The target is a lysozyme inhibitor LprI N-terminal domain-containing protein from Mesorhizobium muleiense, or possibly one domain of it: MCDDESIWAKDRAMNSIYFSIRDNVEPELRKRILGVQRIWLTDRNHCGANKECLNSVYDQRLQELKTIVIQ

The starting design is a 79-residue minibinder: MEDEKKEEIKELEKLIDDIEELLKIFIKLIFKIKKAIKKEGDSPVSPVLKKIYKVISKQLDGALDIYLYLIKKMQKLAQ

Modelled complex:
Amino acid sequence: MCDDESIWAKDRAMNSIYFSIRDNVEPELRKRILGVQRIWLTDRNHCGANKECLNSVYDQRLQELKTIVIQ
Amino acid sequence: MEDEKKEEIKELEKLIDDIEELLKIFIKLIFKIKKAIKKEGDSPVSPVLKKIYKVISKQLDGALDIYLYLIKKMQKLAQ
Repeated sequence: MCDDESIWAKDRAMNSIYFSIRDNVEPELRKRILGVQRIWLTDRNHCGANKECLNSVYDQRLQELKTIVIQ
Repeated sequence: MEDEKKEEIKELEKLIDDIEELLKIFIKLIFKIKKAIKKEGDSPVSPVLKKIYKVISKQLDGALDIYLYLIKKMQKLAQ
């Protein structure tokens, strides 16, 4: 199974959504979103090359980012 | 890689870029609508804005699914 394509796709999608949110929110929320993203990147890096871990943290982050937009 | 395969990847990449731009537009619009809903409060316009918000939110969700599928398809084709 080619899970690497899923991770690359999720990374591109996550970055596109993240920057779109950051560019369109008030400065106070922008600071918070930037801080949370930096923490999330550290958490993602703890996965190393583990594809199950990477897919899980990207799925969770994509859902979190969607919630920021929709809620 | 074949010239036809290269052409298909190029067309797919352009479609992905266009949907990426569409996602940006949806996100921007959603934040503007949220701001308008807050400003309108109990006015007769507020229920209409909430309906539009729900429709656009559903479209964003669908567009993201298509976006992920297309990027995965493009990378699989390019390997």

The site is mostly helical, and the binder meets it with two helices. On the first, Ile27, Ile30 and Phe31 cover a largely hydrophobic patch that includes target Ile17, Ile21, Val25 and Val69, while binder Asp17 and Glu20 form salt bridges with target Arg12. The second runs from target Ile70, past Lys66 and Ala13, to Glu5. All structures here are modelled, and the effects on binding are estimates that no experiment has tested.

Each trial starts from the best design so far, called the parent.

## Trial 1: Ile30Leu

Ile30, on the binder's first helix, rests against target Val69. With leucine in its place, computed binding is about the same, and the parent stays. Leu30 also meets Val69, suggesting that either branching pattern fits here.

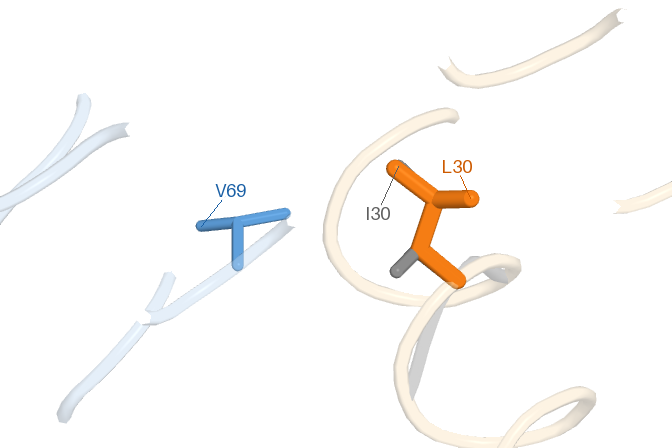
Ile30Leu beside target Val69, with the old side chain in gray, the new one in orange and the target in blue. Throughout, dashed lines are the polar contacts of just the one model drawn; the description keeps to bonds found in a majority of the models.

## Trial 2: Leu60Met

Binder Leu60 touches target Val69 from the second helix. Substituting methionine leaves the modelled interaction essentially unchanged, so leucine remains. The longer, flexible side chain also reaches target Ile70, without evident benefit.

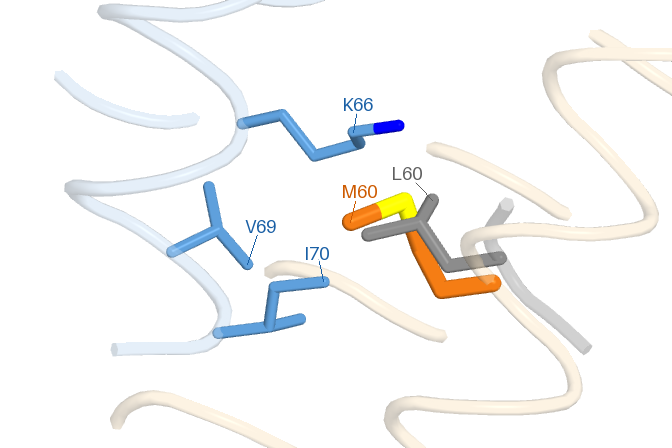
Leu60Met with target Lys66, Val69 and Ile70.

## Trial 3: Ser57Ile and Leu60Phe

Binder Ser57, against target Ile70, becomes isoleucine, while binder Leu60, against target Val69, becomes phenylalanine. Computed binding goes up, and this design becomes the parent. Each new residue keeps its predecessor's partner. Larger nonpolar side chains probably cover this hydrophobic surface better, although neither substitution can be credited alone.

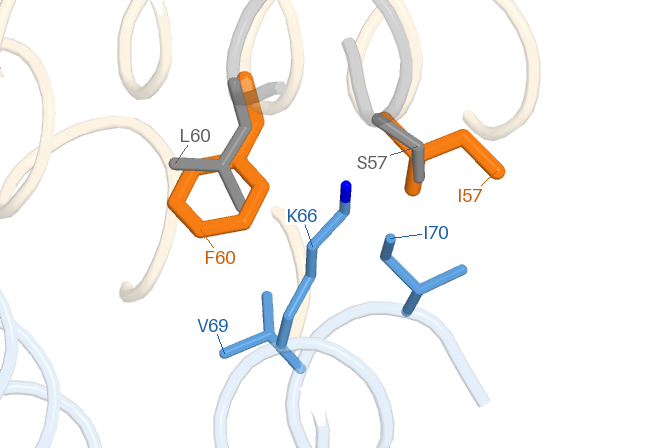
Ser57Ile and Leu60Phe with target Lys66, Val69 and Ile70.

## Trial 4: Phe31Gln

On the binder's first helix, Phe31 lies across target Ile21, Asn24, Val25 and Val69. Glutamine makes the modelled interaction weaker and is not kept. It only grazes target Asn24, Val25, Ile68 and Val69, and loses Ile21. A polar amide is probably a poor cover for this mostly nonpolar patch.

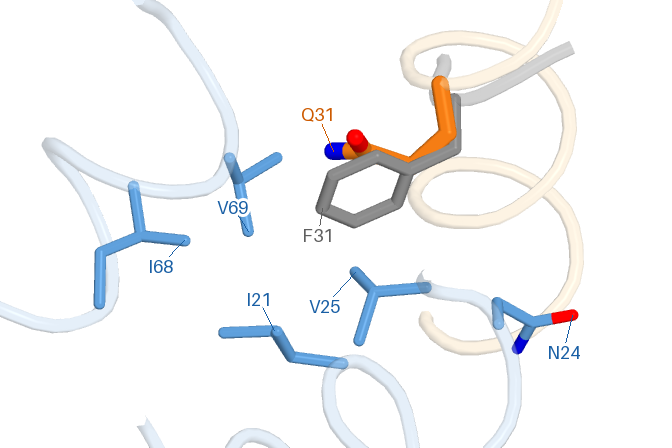
Phe31Gln with target Ile21, Asn24, Val25, Ile68 and Val69.

## Trial 5: Ile71Leu

Ile71, late in the binder's second helix, contacts target Ala9 and Arg12. When it becomes leucine, the modelled interaction gets stronger, giving a new parent. Leu71 keeps both partners and adds target Trp8 and Ala13, though binder Glu20 and Leu68 lose some packing. Since the two residues are isomers, the gain plausibly reflects shape: leucine branches farther from the backbone.

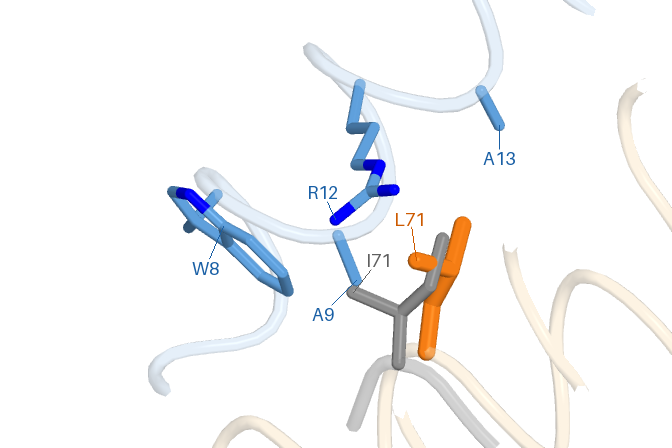
Ile71Leu with target Trp8, Ala9, Arg12 and Ala13.

## Trial 6: Lys28Ala

Binder Lys28 leans on target Asn24 from the first helix. Trimming it to alanine makes little difference to computed binding, and the parent is retained. Ala28 hardly reaches Asn24, so that contact seems to contribute little.

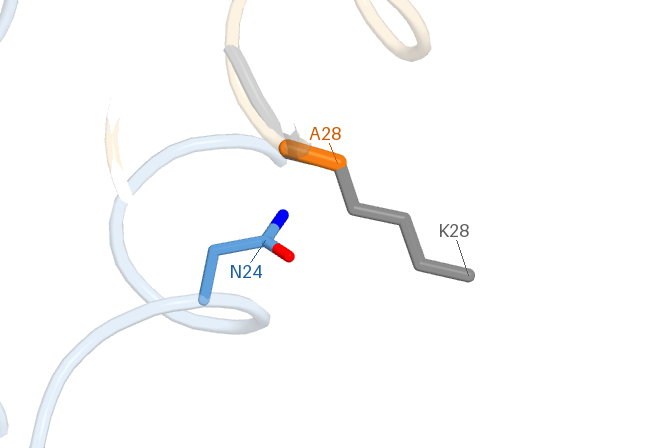
Lys28Ala beside target Asn24.

## Trial 7: Phe31Leu

In the current parent, Phe31 contacts target Ile21, Val25 and Ile68. The modelled interaction holds steady with leucine, and phenylalanine stays. Leu31 settles against target Asn24 instead. Set beside the glutamine result, this suggests that nonpolar character matters more than the ring, though the contacts alone do not explain the tolerance.

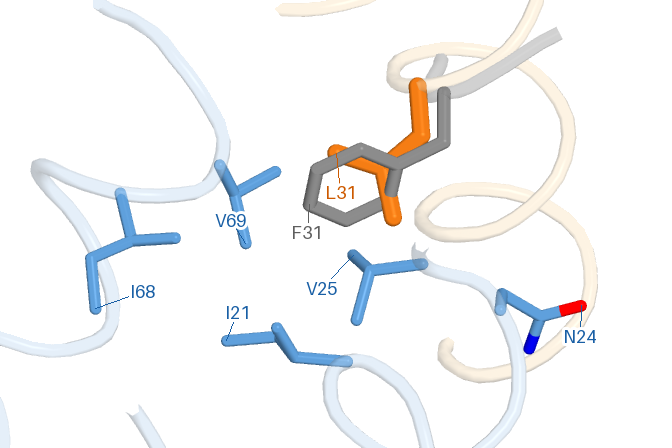
Phe31Leu with target Ile21, Asn24, Val25, Ile68 and Val69.

## Trial 8: Leu71Lys

Lysine replaces binder Leu71, which sits among target Trp8, Ala9, Arg12 and Ala13. Computed binding goes down sharply, and the substitution is dropped. Lys71 still touches Trp8 and Ala9 but brings its positive charge close to Arg12, so repulsion is a likely cause. Binder Met74 and Gln75 also lose contact with target Trp8.

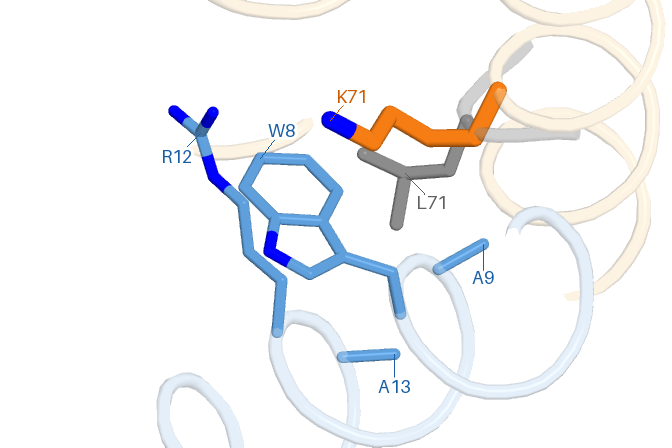
Leu71Lys with target Trp8, Ala9, Arg12 and Ala13.

## Trial 9: Asp61Lys and Gln75Arg

On the binder's second helix, Asp61 forms a salt bridge with target Lys66. Binder Gln75 touches target Glu5 and Trp8 and hydrogen-bonds to the backbone of Glu5, Ser6 and Ala9. Changing them to lysine and arginine, respectively, leaves computed binding about level, and neither is adopted.

Lys61 trades the bridge for contact with target Ile70, while Arg75 keeps the packing but loses the backbone bonds. New contacts, including a hydrogen bond from binder Lys72 to target Ser6, may offset the losses.

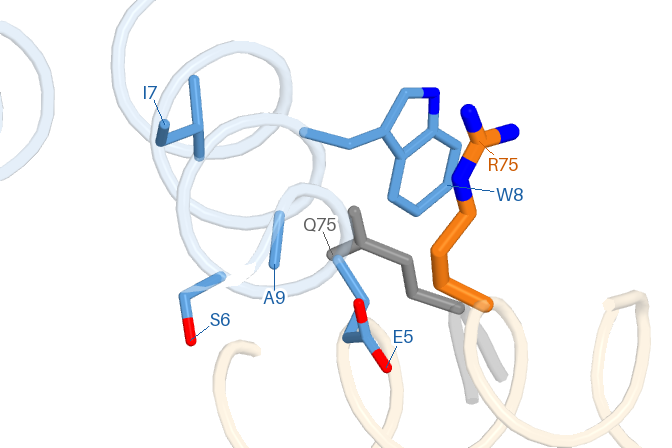
Gln75Arg with target Glu5, Ser6, Ile7, Trp8 and Ala9.

## Trial 10: Gln79Lys

The binder's terminal residue, Gln79, lies against target Glu5. Lysine brings no appreciable change in the modelled interaction, so the parent stands. Despite their opposite charges, Lys79 only brushes Glu5, perhaps because the chain end is mobile.

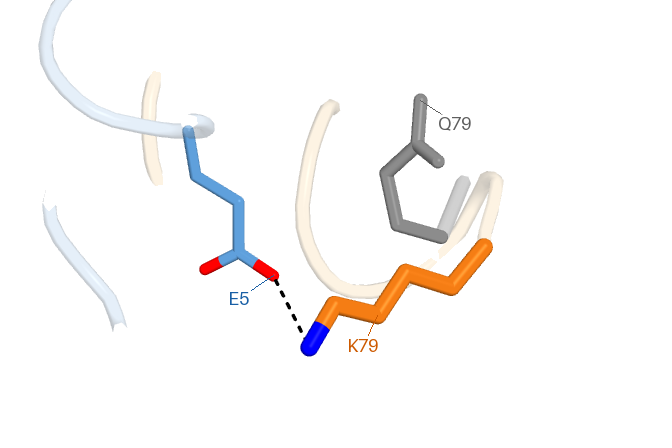
Gln79Lys beside target Glu5.

## Trial 11: Lys35His

Lys35, on the binder's first helix, makes a salt bridge with Glu26 in a target loop. Computed binding is similar with histidine, and lysine is retained. His35 scarcely meets Glu26, suggesting that the bridge is worth little, as is common for ion pairs exposed to water.

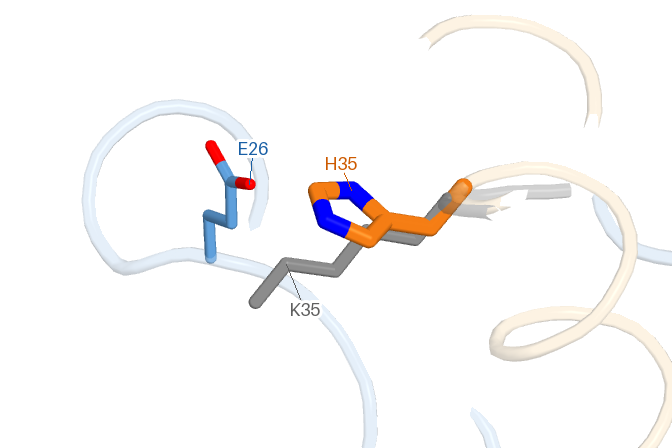
Lys35His beside target Glu26.

## Trial 12: Tyr67Leu

From the second helix, binder Tyr67 contacts target Ala13 and Ser16. Swapping it for leucine raises computed binding, and the substitution is carried forward.

Leu67 keeps only Ala13, and the binder shifts on the target. Binder Glu20 now meets target Ala13, and binder Leu68 meets target Leu62. Some contacts disappear, including the bridge to target Glu26, and binder Glu13 approaches the like-charged target Glu5. The smaller side chain may let the helices seat better, but no single contact explains the gain.

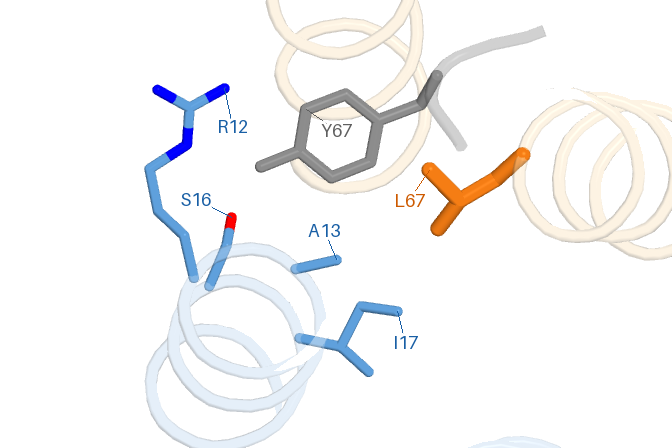
Tyr67Leu with target Arg12, Ala13, Ser16 and Ile17.

## Trial 13: Lys35Arg

In the shifted parent, binder Lys35 has no consistent partner. The modelled interaction is about as strong with arginine, which is not adopted. Arg35 hydrogen-bonds to the backbone of target Asn24, a bond that may merely replace one with water.

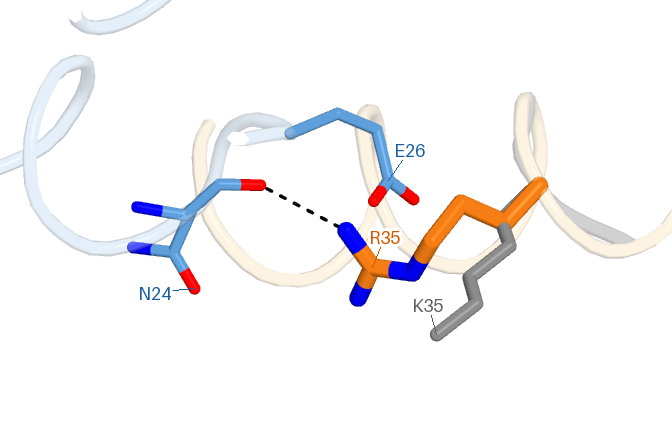
Lys35Arg with target Asn24 and Glu26.

## Trial 14: Gln75Arg

Binder Gln75 now hydrogen-bonds to target Lys10 and touches target Asn55. Arginine, introduced alone this time, hardly moves computed binding, and glutamine remains. Arg75 contacts target Ser6 and Asn55 but puts a positive charge near Lys10, so added packing and repulsion may roughly cancel.

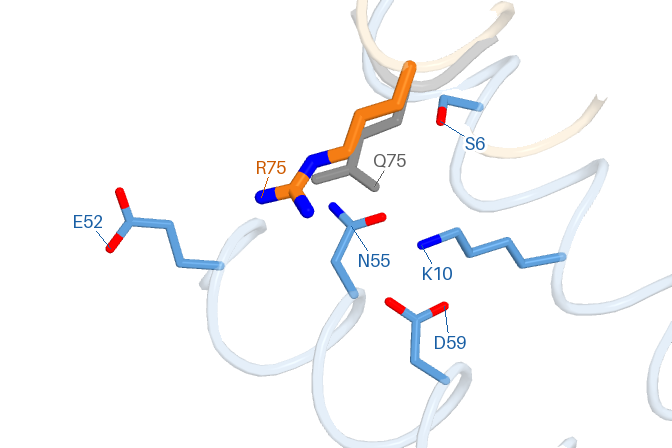
Gln75Arg with target Ser6, Lys10, Glu52, Asn55 and Asp59.

## Trial 15: Phe60Glu and Leu71Tyr

Glutamate replaces binder Phe60, which covers target Lys66, Val69 and Ile70, and tyrosine replaces binder Leu71, now against target Ala9 and Lys10. The modelled interaction gets much weaker, and the pair is discarded.

Glu60 retains only Val69, while Tyr71 meets target Trp8, Ala9, Arg12 and Ala13. The binder moves again, and its Asp17 loses the salt bridge to target Arg12. A charge on the hydrophobic patch, a bulky ring displacing the helix, or both could be responsible.

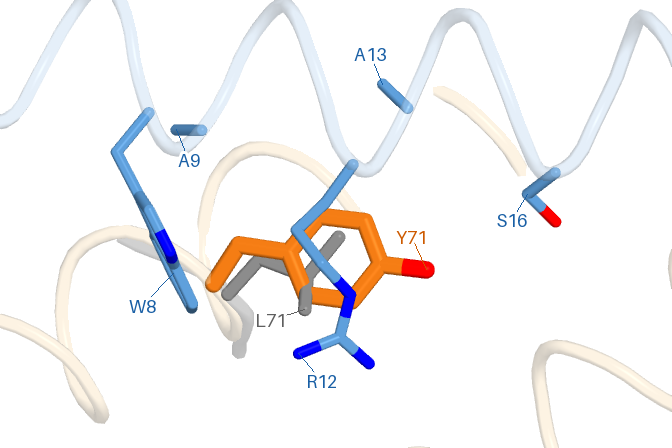
Leu71Tyr with target Trp8, Ala9, Arg12, Ala13 and Ser16, with the parent superimposed on the new pose.

## Trial 16: Leu64Met

Midway along the binder's second helix, Leu64 rests on target Lys66. Methionine gives much the same computed binding, leaving the parent in place. Met64 also reaches target Ile17, but the cost of ordering a flexible side chain may absorb any benefit.

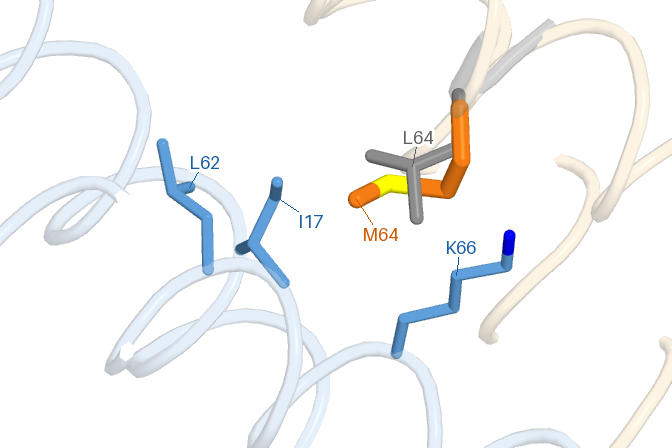
Leu64Met with target Ile17, Leu62 and Lys66.

## The final design

The best design comes from trial 12 and carries Ser57Ile, Leu60Phe, Tyr67Leu and Ile71Leu: MEDEKKEEIKELEKLIDDIEELLKIFIKLIFKIKKAIKKEGDSPVSPVLKKIYKVIIKQFDGALDILLYLLKKMQKLAQ

Its computed binding is far stronger than that of the starting design, and its interface is predicted with confidence.

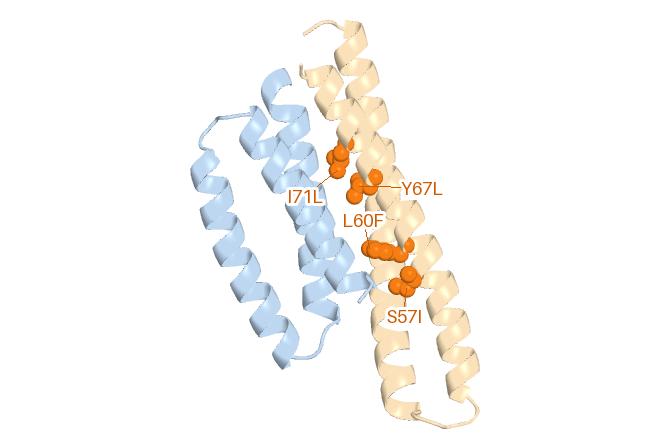
The final complex, with the target in pale blue, the binder in pale orange and the substituted side chains as orange spheres.

## What this target wants

The predictions favor a nonpolar binder face over target Ile17, Ile21, Val25, Val69 and Ile70. Binder Ile27, Ile30 and Phe31 supply it from the first helix, with leucine tolerated at 30 or 31, and the Ile57 and Phe60 pair from the second. Near target Ala9 and Ala13, they favor leucine at binder positions 67 and 71.

Around this core, binder Asp17 pairs with target Arg12, and binder Lys34 and Tyr53 hydrogen-bond to the target backbone, although no trial substitutes them. Binder positions 28, 35, 75 and 79 tolerate the substitutions tried without predicted gain.

The models argue against a polar amide at binder position 31, a positive charge at 71, and glutamate at 60 combined with tyrosine at 71. Overall, they favor well-fitted hydrophobic side chains on the second helix over added charges at the edges.